# A helical minibinder against a bacterial fatty acid hydroxylase domain protein

The binder covers a helical surface rich in leucine and valine, with a tryptophan and a few basic residues along its edges and a short stretch from near the C-terminus lying alongside. This surface belongs to a bacterial fatty acid hydroxylase domain-containing protein, and the sequence used here may be a single domain of it.

Target sequence: MRSVRPGVMNNSLYPYLLFWGVGLLCFVAEWLYPARPISYRSVLWKDLLALGLYNVSFLLVVQVTDRIPIPQYLPMGLSNLPSVWKLLLFYLVEDFGLYWVHRLMHSRPVWPVHRWHHSPTSLYWLGGIRATIPHIALFNLIYVAALPLLHEASAWVFQVIMVEHIVRNNWMHLNVTWHSAWLEWVFVTPRYHHIHHSSDPAHQSKNLGALLTIWDRLFGTYYNPDRVQGPLSFGLNERVAPARLVIGV

The binder has 68 residues, arranged as two helices and a closing loop.

Starting design: SLREILKKQIKGMLDFFAAVMNAAKLIIKAINTGDTSSETIKAITTAAEEVIKKYEEVDKLFDESPIQ

Structure prediction before any mutation:
């Protein structure tokens, strides 16, 4: 749903089946190996409303951002790159942009746009779906800015990106006890991102990466998951009316 | 009764999604026609306020549930 190849859009059920199929697998994993106890009854209805709103908000954002002209200005050498290198360059550029937009959203003036995402008091596979229209727009602008890097890329590249974009949010918020410090040298893991959502002041504005951990390490926002002492708590350290959370003000 | 509580909760969620779809239709129409008139802006604003109202009503229905 979030990843679209230019000039190719269909009404396939595949993205929806993938999303819910992954959701079922995530639920089973969380049921078998939970990091923390969760009452799904108490949280699921809020996130179902947020999911519905997210899908409509995304369509509205795309209506606007599809009108942005995308220059075809790749240097001749870059246009000739094998598709695998276009994919890697795309992710490097997109993830760099997402890191800085995410960091912007944690700044005092922009925080109202992002804090709905931090309002859940329990994290689980669907618990990261709360995103305001400005939040979605900022991330989509980074995606649009990186699209020229995929000029003449093979179709499989767009499939990989689509799948990863659909499942990324589930992965980052997954409530499982499994972890790998080795994997965290390169990639964001559930526990890495759980620290980002922590209400503990020591964790504030840390671990901002979406896919790669390198940006947090390079730009001074890294918090080592192995250094966490005691259980994590989630939610906002402020009271905000529900309407303000949803609008992003 | 439990059945009545569930009916109200489901109805509330359906009303929320109806409000969302109405707001989206107005916004998409404005984008597609280029209509920036004050009448259109006001209609969109009113529709957005209705979405917020319905969200708060659903939140209240689940906060007051004895099922928690």
């Amino acid at each position: 749903m979030r990843s679209v190849r230019p000039g190719v859009m269909n009404n396939s059920l595949y993205p929806y089946l993938l999303f819910w199929g992954v959701g079922l697998l995530c639920f089973v994993a969380e049921w078998l190996y939970p990091a923390r106890p969760i009452s799904y009854r108490s949280v699921l209805w809020k996130d179902l409303l947020a999911l519905g709103l997210y899908n409509v908000s995304f369509l509205l954002v795309v209506q606007v951002t599809d009108r942005i002209p995308i220059p075809q200005y790749l240097p001749m050498g870059l246009s000739n790159l094998p598709s695998v290198w276009k994919l890697l360059l795309f992710y490097l550029v997109e993830d760099f942009g997402l890191y800085w937009v995410h960091r912007l959203m944690h700044s005092r003036p922009v925080w109202p746009v992002h804090r709905w995402h931090h309002s859940p008091t329990s994290l689980y596979w669907l618990g990261g779906i709360r995103a305001t229209i400005p939040h979605i727009a900022l991330f989509n602008l980074i995606y649009v800015a990186a699209l020229p890097l995929l000029h003449e890329a093979s179709a499989w590249v767009f499939q990989v990106i689509m799948v990863e974009h659909i499942v990324r949010n589930n992965w980052m918020h997954l409530n499982v006890t499994w972890h790998s410090a080795w994997l965290e040298w390169v990639f964001v893991t559930p526990r890495y991102h759980h620290i980002h959502h922590s209400s503990d002041p020591a964790h504030q504005s840390k671990n901002l990466g979406a896919l790669l951990t390198i940006w947090d390490r390079l730009f001074g926002t890294y918090y080592n998951p192995d250094r966490v002492q005691g259980p994590l708590s989630f939610g906002l350290n402020e009271r905000v009316a529900p309407a303000r959370l949803v609008i992003g003000v | 009764s439990l059945r009545e509580i569930l009916k109200k909760q489901i109805k509330g969620m359906l009303d929320f999604f109806a409000a969302v779809m109405n707001a989206a239709k107005l916004i998409i129409k404005a984008i597609n026609t280029g209509d920036t008139s004050s009448e259109t802006i006001k209609a969109i604003t009113t529709a957005a306020e209705e979405v917020i109202k319905k969200y708060e009503e659903v939140d209240k229905l689940f906060d007051e549930s004895p099922i928690q």

Every complex described here is a model, and every binding outcome is predicted from those models rather than measured.

## The helix faces around target Trp45 and Leu49

Round 1 pairs Met21Tyr in binder helix 1 with Phe62Met in helix 2, and computed binding stays about level with the starting design. Met21 only grazes target Val56, and the tyrosine finds no lasting partner. At position 62, methionine rests against target Trp45 as phenylalanine does, which suggests that a flexible nonpolar chain can stand in for the ring. Neither mutation is kept.

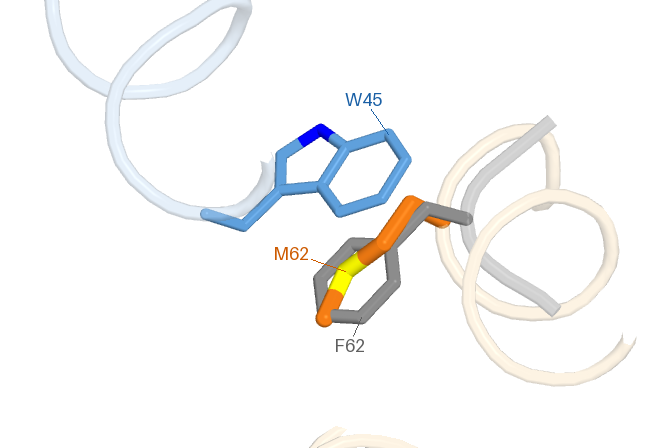
Phe62Met beside target Trp45, with the old side chain in gray, the new one in orange and the target residue in blue. Throughout, dashed lines are the polar contacts of just the one model drawn; some don't hold up in repeat predictions, and the text doesn't count them.

Round 2 combines Phe17His in helix 1 with Val58Trp in helix 2, and the modelled interaction gets weaker. In the starting design, Phe17 lies over target Leu49 and Gly52, while Val58 sits against target Trp45 and Leu49. The variant has no reliable pose, so its contacts cannot be read. A more polar ring on a nonpolar surface could be responsible, as could a bulky indole in a space that suits valine.

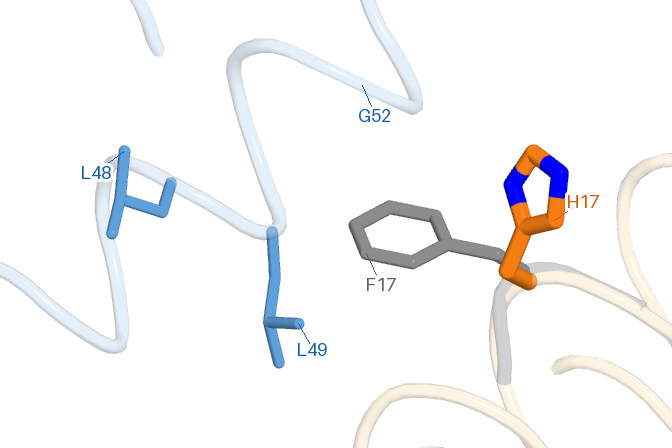
Phe17His, overlaid on the earlier pose, with target Leu48, Leu49 and Gly52.

With Phe16Lys and Tyr55Leu, the round 3 variant is expected to be a weaker binder. The original rings come from different helices and converge on target Leu49, with Phe16 also meeting target Leu53 and Tyr55 reaching target Pro242 and Val246. The mutated binder cannot be placed with confidence. Lysine would bring a charge among leucines, and leucine may be too short to span the tyrosine's site, but the two effects are not separated.

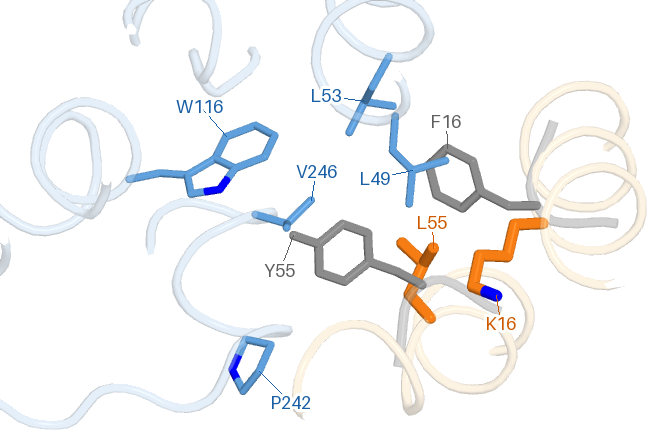
Tyr55Leu and Phe16Lys, overlaid on the earlier pose, with target Leu49, Leu53, Trp116, Pro242 and Val246.

Round 4 makes Phe16Ile alone, and computed binding goes down. The phenylalanine's contact with target Leu49 and Leu53 gives way to an uncertain binding mode. Isoleucine is thoroughly nonpolar, so hydrophobicity alone appears insufficient here, and the reach or flat face of the ring probably matters.

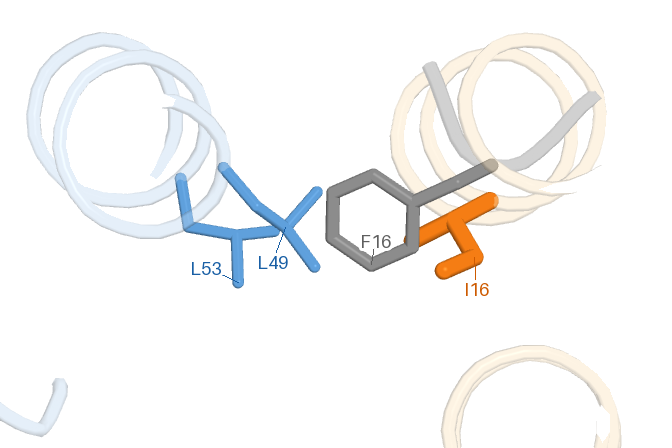
Phe16Ile beside target Leu49 and Leu53.

Met13Leu, in helix 1, is the mutation for round 5, and the modelled interaction weakens. Met13 leans on target Leu49, whereas the leucine variant settles into no dependable position. The two side chains are similar in size, which points to shape: unbranched methionine may bend into a gap that a forked leucine fits poorly.

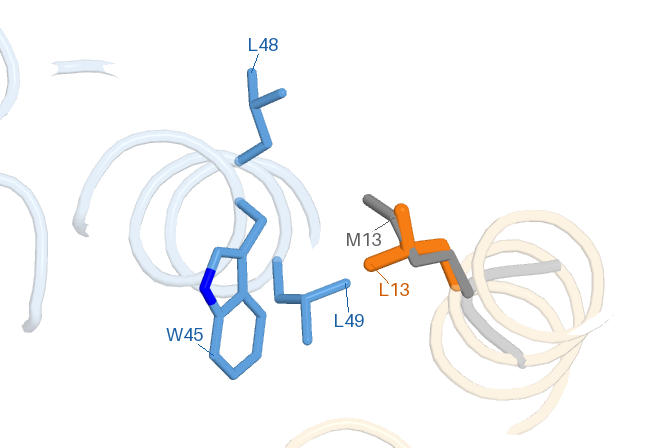
Met13Leu, overlaid on the earlier pose, with target Trp45, Leu48 and Leu49.

Round 6 tries Val58Tyr, which is expected to give a weaker binder. Valine nestles against target Trp45 and Leu49, and with tyrosine the binder's placement becomes unreliable. A large ring is unfavorable here even without a second mutation, plausibly through crowding, and the same may apply to the tryptophan of round 2.

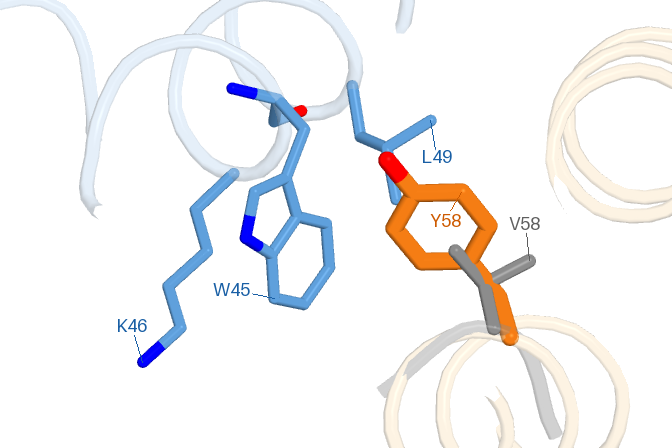
Val58Tyr, overlaid on the earlier pose, with target Trp45, Lys46 and Leu49.

In round 7, Phe16Leu comes with Phe62Tyr, and computed binding falls. Phe16 normally covers target Leu49 and Leu53, and Phe62 meets target Trp45, but the variant yields no trustworthy pose for comparison. Losing the ring at position 16 would fit round 4, although the added hydroxyl at position 62 may also contribute.

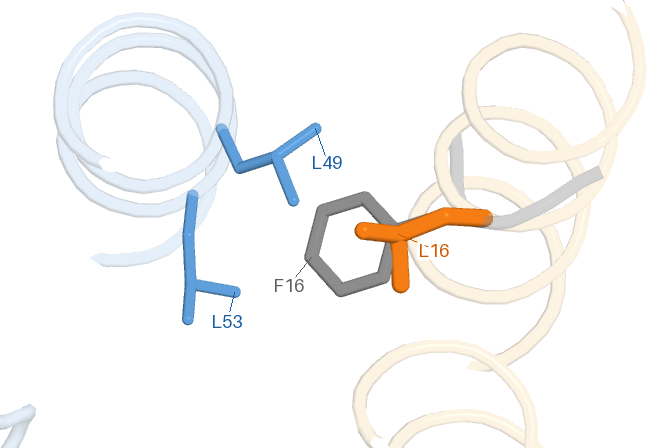
Phe16Leu, overlaid on the earlier pose, with target Leu49 and Leu53.

## The closing loop and the flanks of the interface

Round 8 puts Ile67Thr in the binder's loop, and the modelled interaction is essentially unchanged. Isoleucine lies against target Arg41, which the smaller, more polar threonine only brushes. Binder Phe17 also loses touch with target Gly52. Neither contact seems essential, and the starting design remains the best design so far.

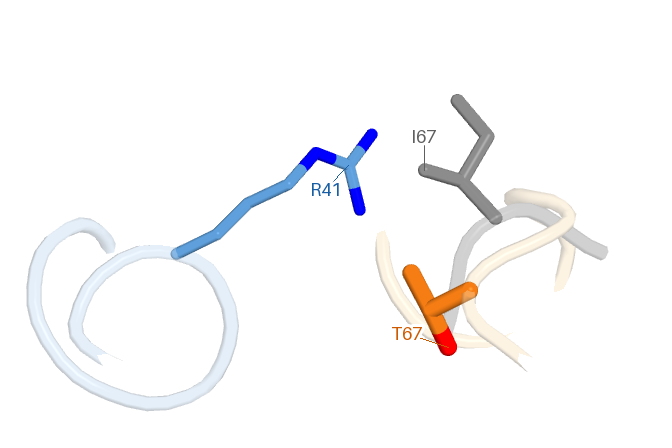
Ile67Thr beside target Arg41.

Round 9 makes Glu56Ile and Val58Arg in helix 2, and the result is expected to be a weaker binder. Beforehand, Glu56 just reaches target Ala243 and Val58 is tucked against target Trp45 and Leu49. Afterwards, the pose is too uncertain to interpret. A long, charged arginine in the valine's compact site is a reasonable suspect, though Glu56Ile is not tested alone.

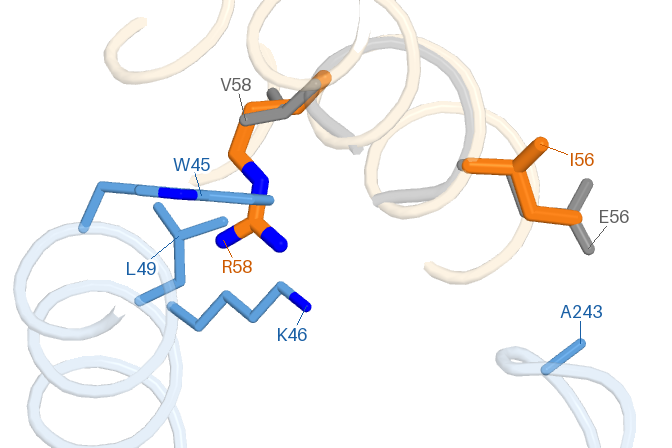
Val58Arg and Glu56Ile, overlaid on the earlier pose, with target Trp45, Lys46, Leu49 and Ala243.

Lys25Arg, in helix 1, leaves computed binding about the same in round 10. Neither basic side chain makes sustained contact with the target. Elsewhere, binder Phe17 leaves target Gly52, and the backbone hydrogen bond from binder Ile31 to target Arg67 disappears, both at little apparent cost. The mutation is not carried forward.

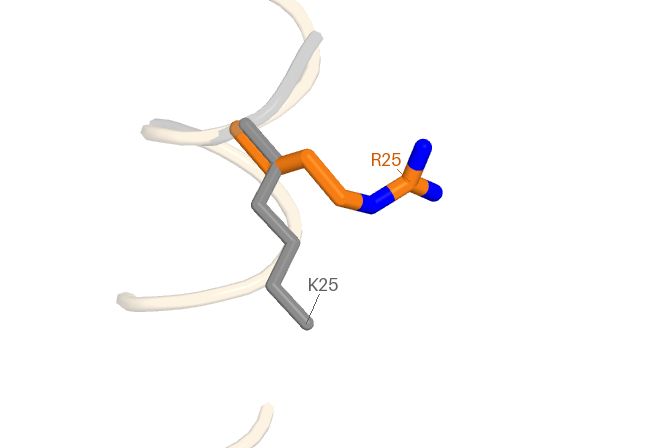
Lys25Arg, with no target residue close enough to draw.

## Helix 2, from target Ile247 to Lys46

Round 11 joins Ile52Thr in helix 2 with Ile67Val in the loop, and the modelled interaction gets weaker. The two isoleucines touch target Ile247 and Arg41 respectively, and the variant has no well-defined pose. Because position 67 tolerates a smaller residue in round 8, the loss of nonpolar surface at position 52 is the likelier cause.

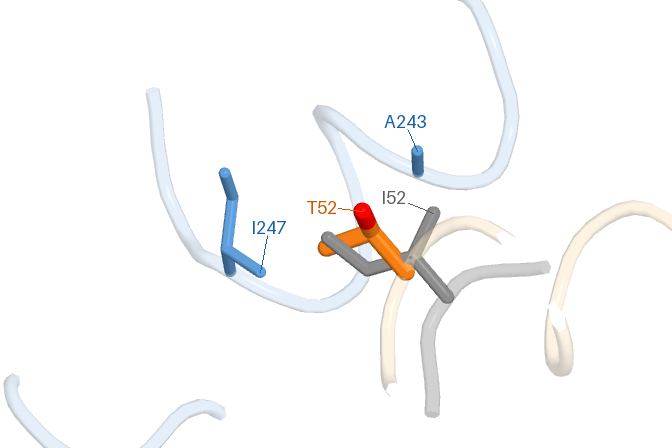
Ile52Thr beside target Ala243 and Ile247.

Round 12 tests Ile52Phe, and computed binding holds roughly steady. Where isoleucine meets only target Ile247, the ring also covers target Ala243 and Val246. However, binder Tyr55 loses its own contact with Val246, so the larger side chain may simply be taking surface from a neighbor. The starting design stays in place.

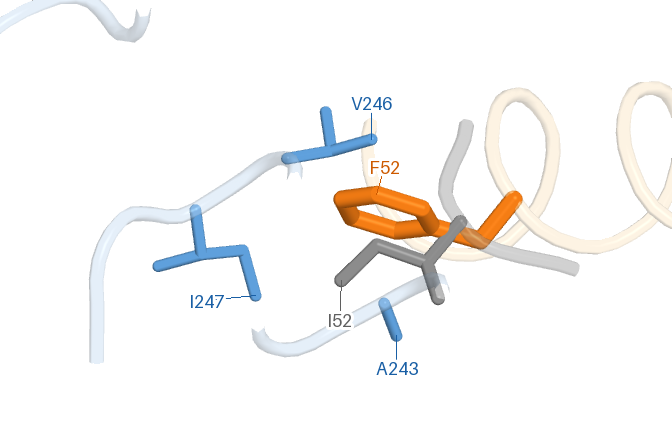
Ile52Phe beside target Ala243, Val246 and Ile247.

Round 13 tests Ile52Leu, and this variant is expected to be a stronger binder. Leucine extends the contact from target Ile247 to Ala243 and Val246, as phenylalanine does, but binder Tyr55 keeps its hold on Val246. Moving the branch one carbon outward may fill the site without crowding it. Binder Asp59 also gains a salt bridge to target Lys46, while the backbone hydrogen bond from binder Ile31 to target Arg67 is lost. This becomes the best design so far.

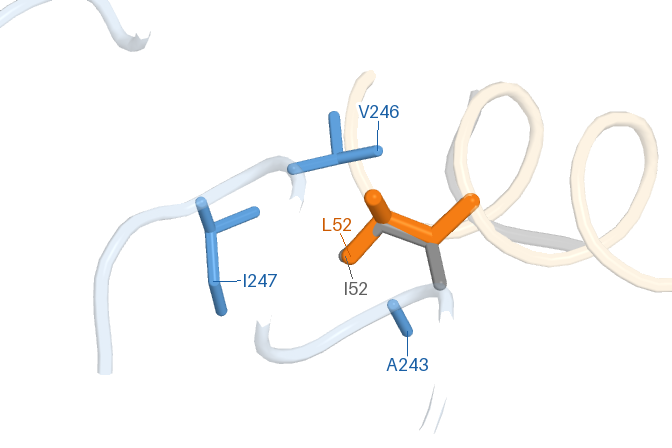
Ile52Leu beside target Ala243, Val246 and Ile247.

Round 14 adds Asp59Phe, two turns along helix 2, and computed binding goes up sharply. Aspartate touches target Trp45 and pairs with the charge of target Lys46. Phenylalanine gives up the salt bridge and lies against both residues, while binder Leu52 slips away from target Val246. An indole and the hydrocarbon stem of a lysine offer considerable nonpolar surface, and covering it is probably worth more than the ion pair. The best design so far now carries Ile52Leu and Asp59Phe.

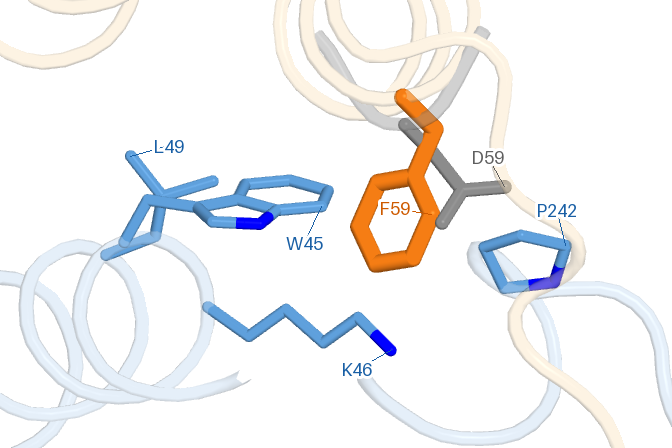
Asp59Phe among target Trp45, Lys46, Leu49 and Pro242.

Round 15 brings Leu52Gln and Glu64Asp, both in helix 2, and the modelled interaction gets much weaker. Leu52 sits against target Ala243 and Ile247, whereas glutamine merely skims Ala243. In the best design so far, Glu64 rests on target Trp45 and forms a salt bridge with target Lys46, and the shorter aspartate keeps neither contact. Two separate sites loosen at once, so the loss cannot be assigned to one mutation. Both are dropped.

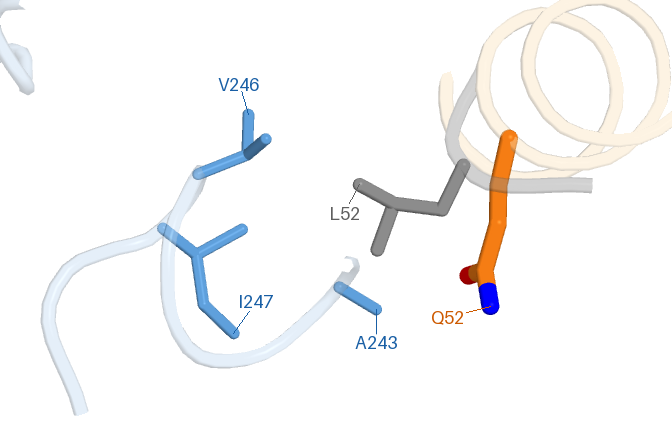
Leu52Gln beside target Ala243, Val246 and Ile247.

## Around target Arg41 and Leu53

Round 16 introduces Gln9Glu and Val20Leu in helix 1, and computed binding rises. Gln9 has no stable partner, but glutamate forms a salt bridge with target Arg41. Leu20 keeps the valine's contacts with target Leu53 and Val56 and adds target Gly52, where the absence of a side chain presumably leaves room for it.

Nearby contacts shift too: binder Ile31 meets target Gln63, binder Tyr55 meets target Leu53 and binder Phe62 meets target Arg41, while binder Ile28 leaves target Leu60. Either mutation or both could explain the gain, and both enter the best design so far.

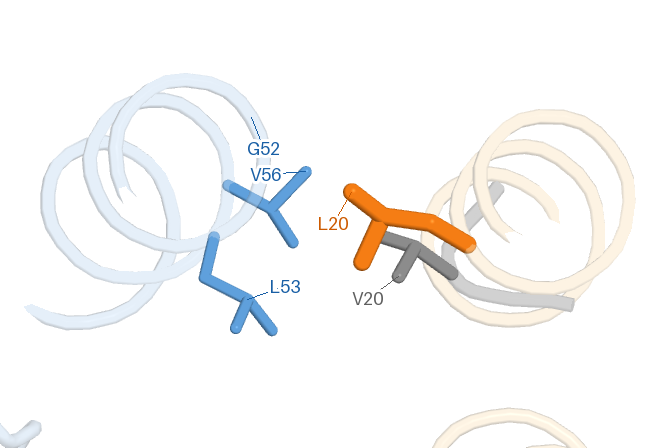
Val20Leu beside target Gly52, Leu53 and Val56.

Leu6Ser, early in helix 1, is expected to make a weaker binder in round 17. Leucine has only a glancing contact with target Arg41, and serine has no steady contact at all. Yet Arg41 also loses its salt bridge with binder Glu9, its packing with binder Phe62 and its hydrogen bond with binder Ser65. Leu6 may help hold this cluster in shape, and it is retained.

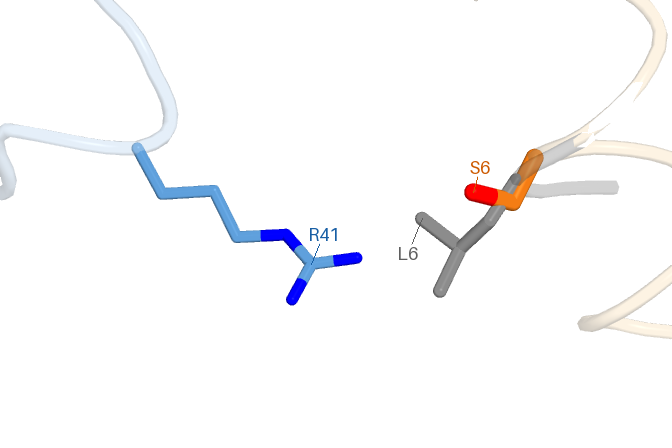
Leu6Ser beside target Arg41.

Round 18 combines Tyr55Phe in helix 2 with Ile67Leu in the loop, and the modelled interaction weakens. Phe55 keeps the tyrosine's contacts with target Leu49, Leu53, Pro242 and Val246 and adds target Trp116. Leu67 lies against target Arg41 as isoleucine does. The contacts do not explain the decline, and neither mutation is kept.

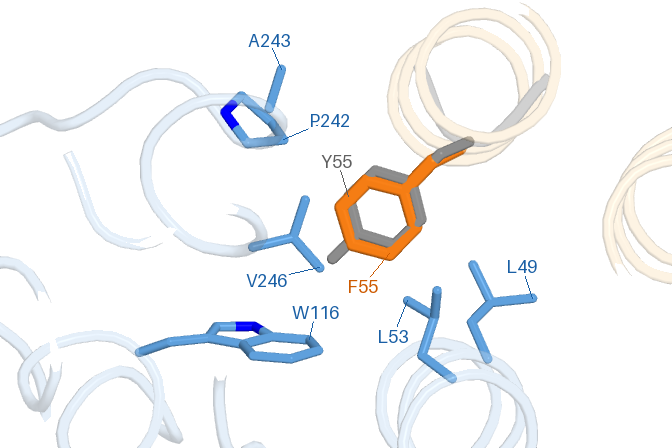
Tyr55Phe among target Leu49, Leu53, Trp116, Pro242, Ala243 and Val246.

## The whole interface

The best design overall is that of round 16, carrying Gln9Glu, Val20Leu, Ile52Leu and Asp59Phe. It is expected to be a much stronger binder than the starting design, and its interface is modelled with confidence.

Final design: SLREILKKEIKGMLDFFAALMNAAKLIIKAINTGDTSSETIKAITTAAEEVLKKYEEVFKLFDESPIQ

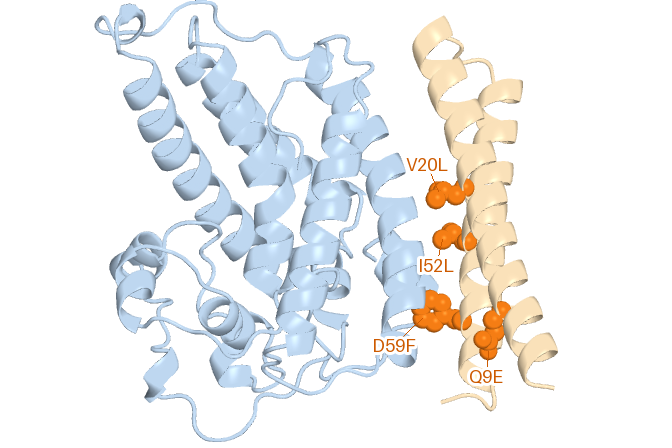
The final complex, with the target in pale blue, the binder in pale orange and the side chains that differ from the start as orange spheres.

The predictions favor a closely fitted nonpolar core around target Leu49, made by binder Met13, Phe16, Phe17, Tyr55 and Val58. Single mutations support flexible methionine at 13, an aromatic ring at 16 and compact valine at 58, while the case for Phe17 and Tyr55 rests on paired mutations. The clearest computed gains come from phenylalanine at 59, against target Trp45 and Lys46, and leucine at 52, against target Ile247. Glutamate at 9 and leucine at 20 are favored as a pair, facing target Arg41 and Gly52 respectively, and leucine at 6 appears to support the contacts around that arginine.

Binder positions 21, 25, 62 and 67 each accept at least one substitution with little predicted effect. The models argue against bulky residues at 58, branched aliphatic replacements at 13 and 16, and serine at 6. Less directly, they also disfavor polar residues at 16, 17 and 52 and a shorter acid at 64. On this surface, a side chain's shape appears to matter alongside its hydrophobicity, since even an exchange between isomers can change computed binding.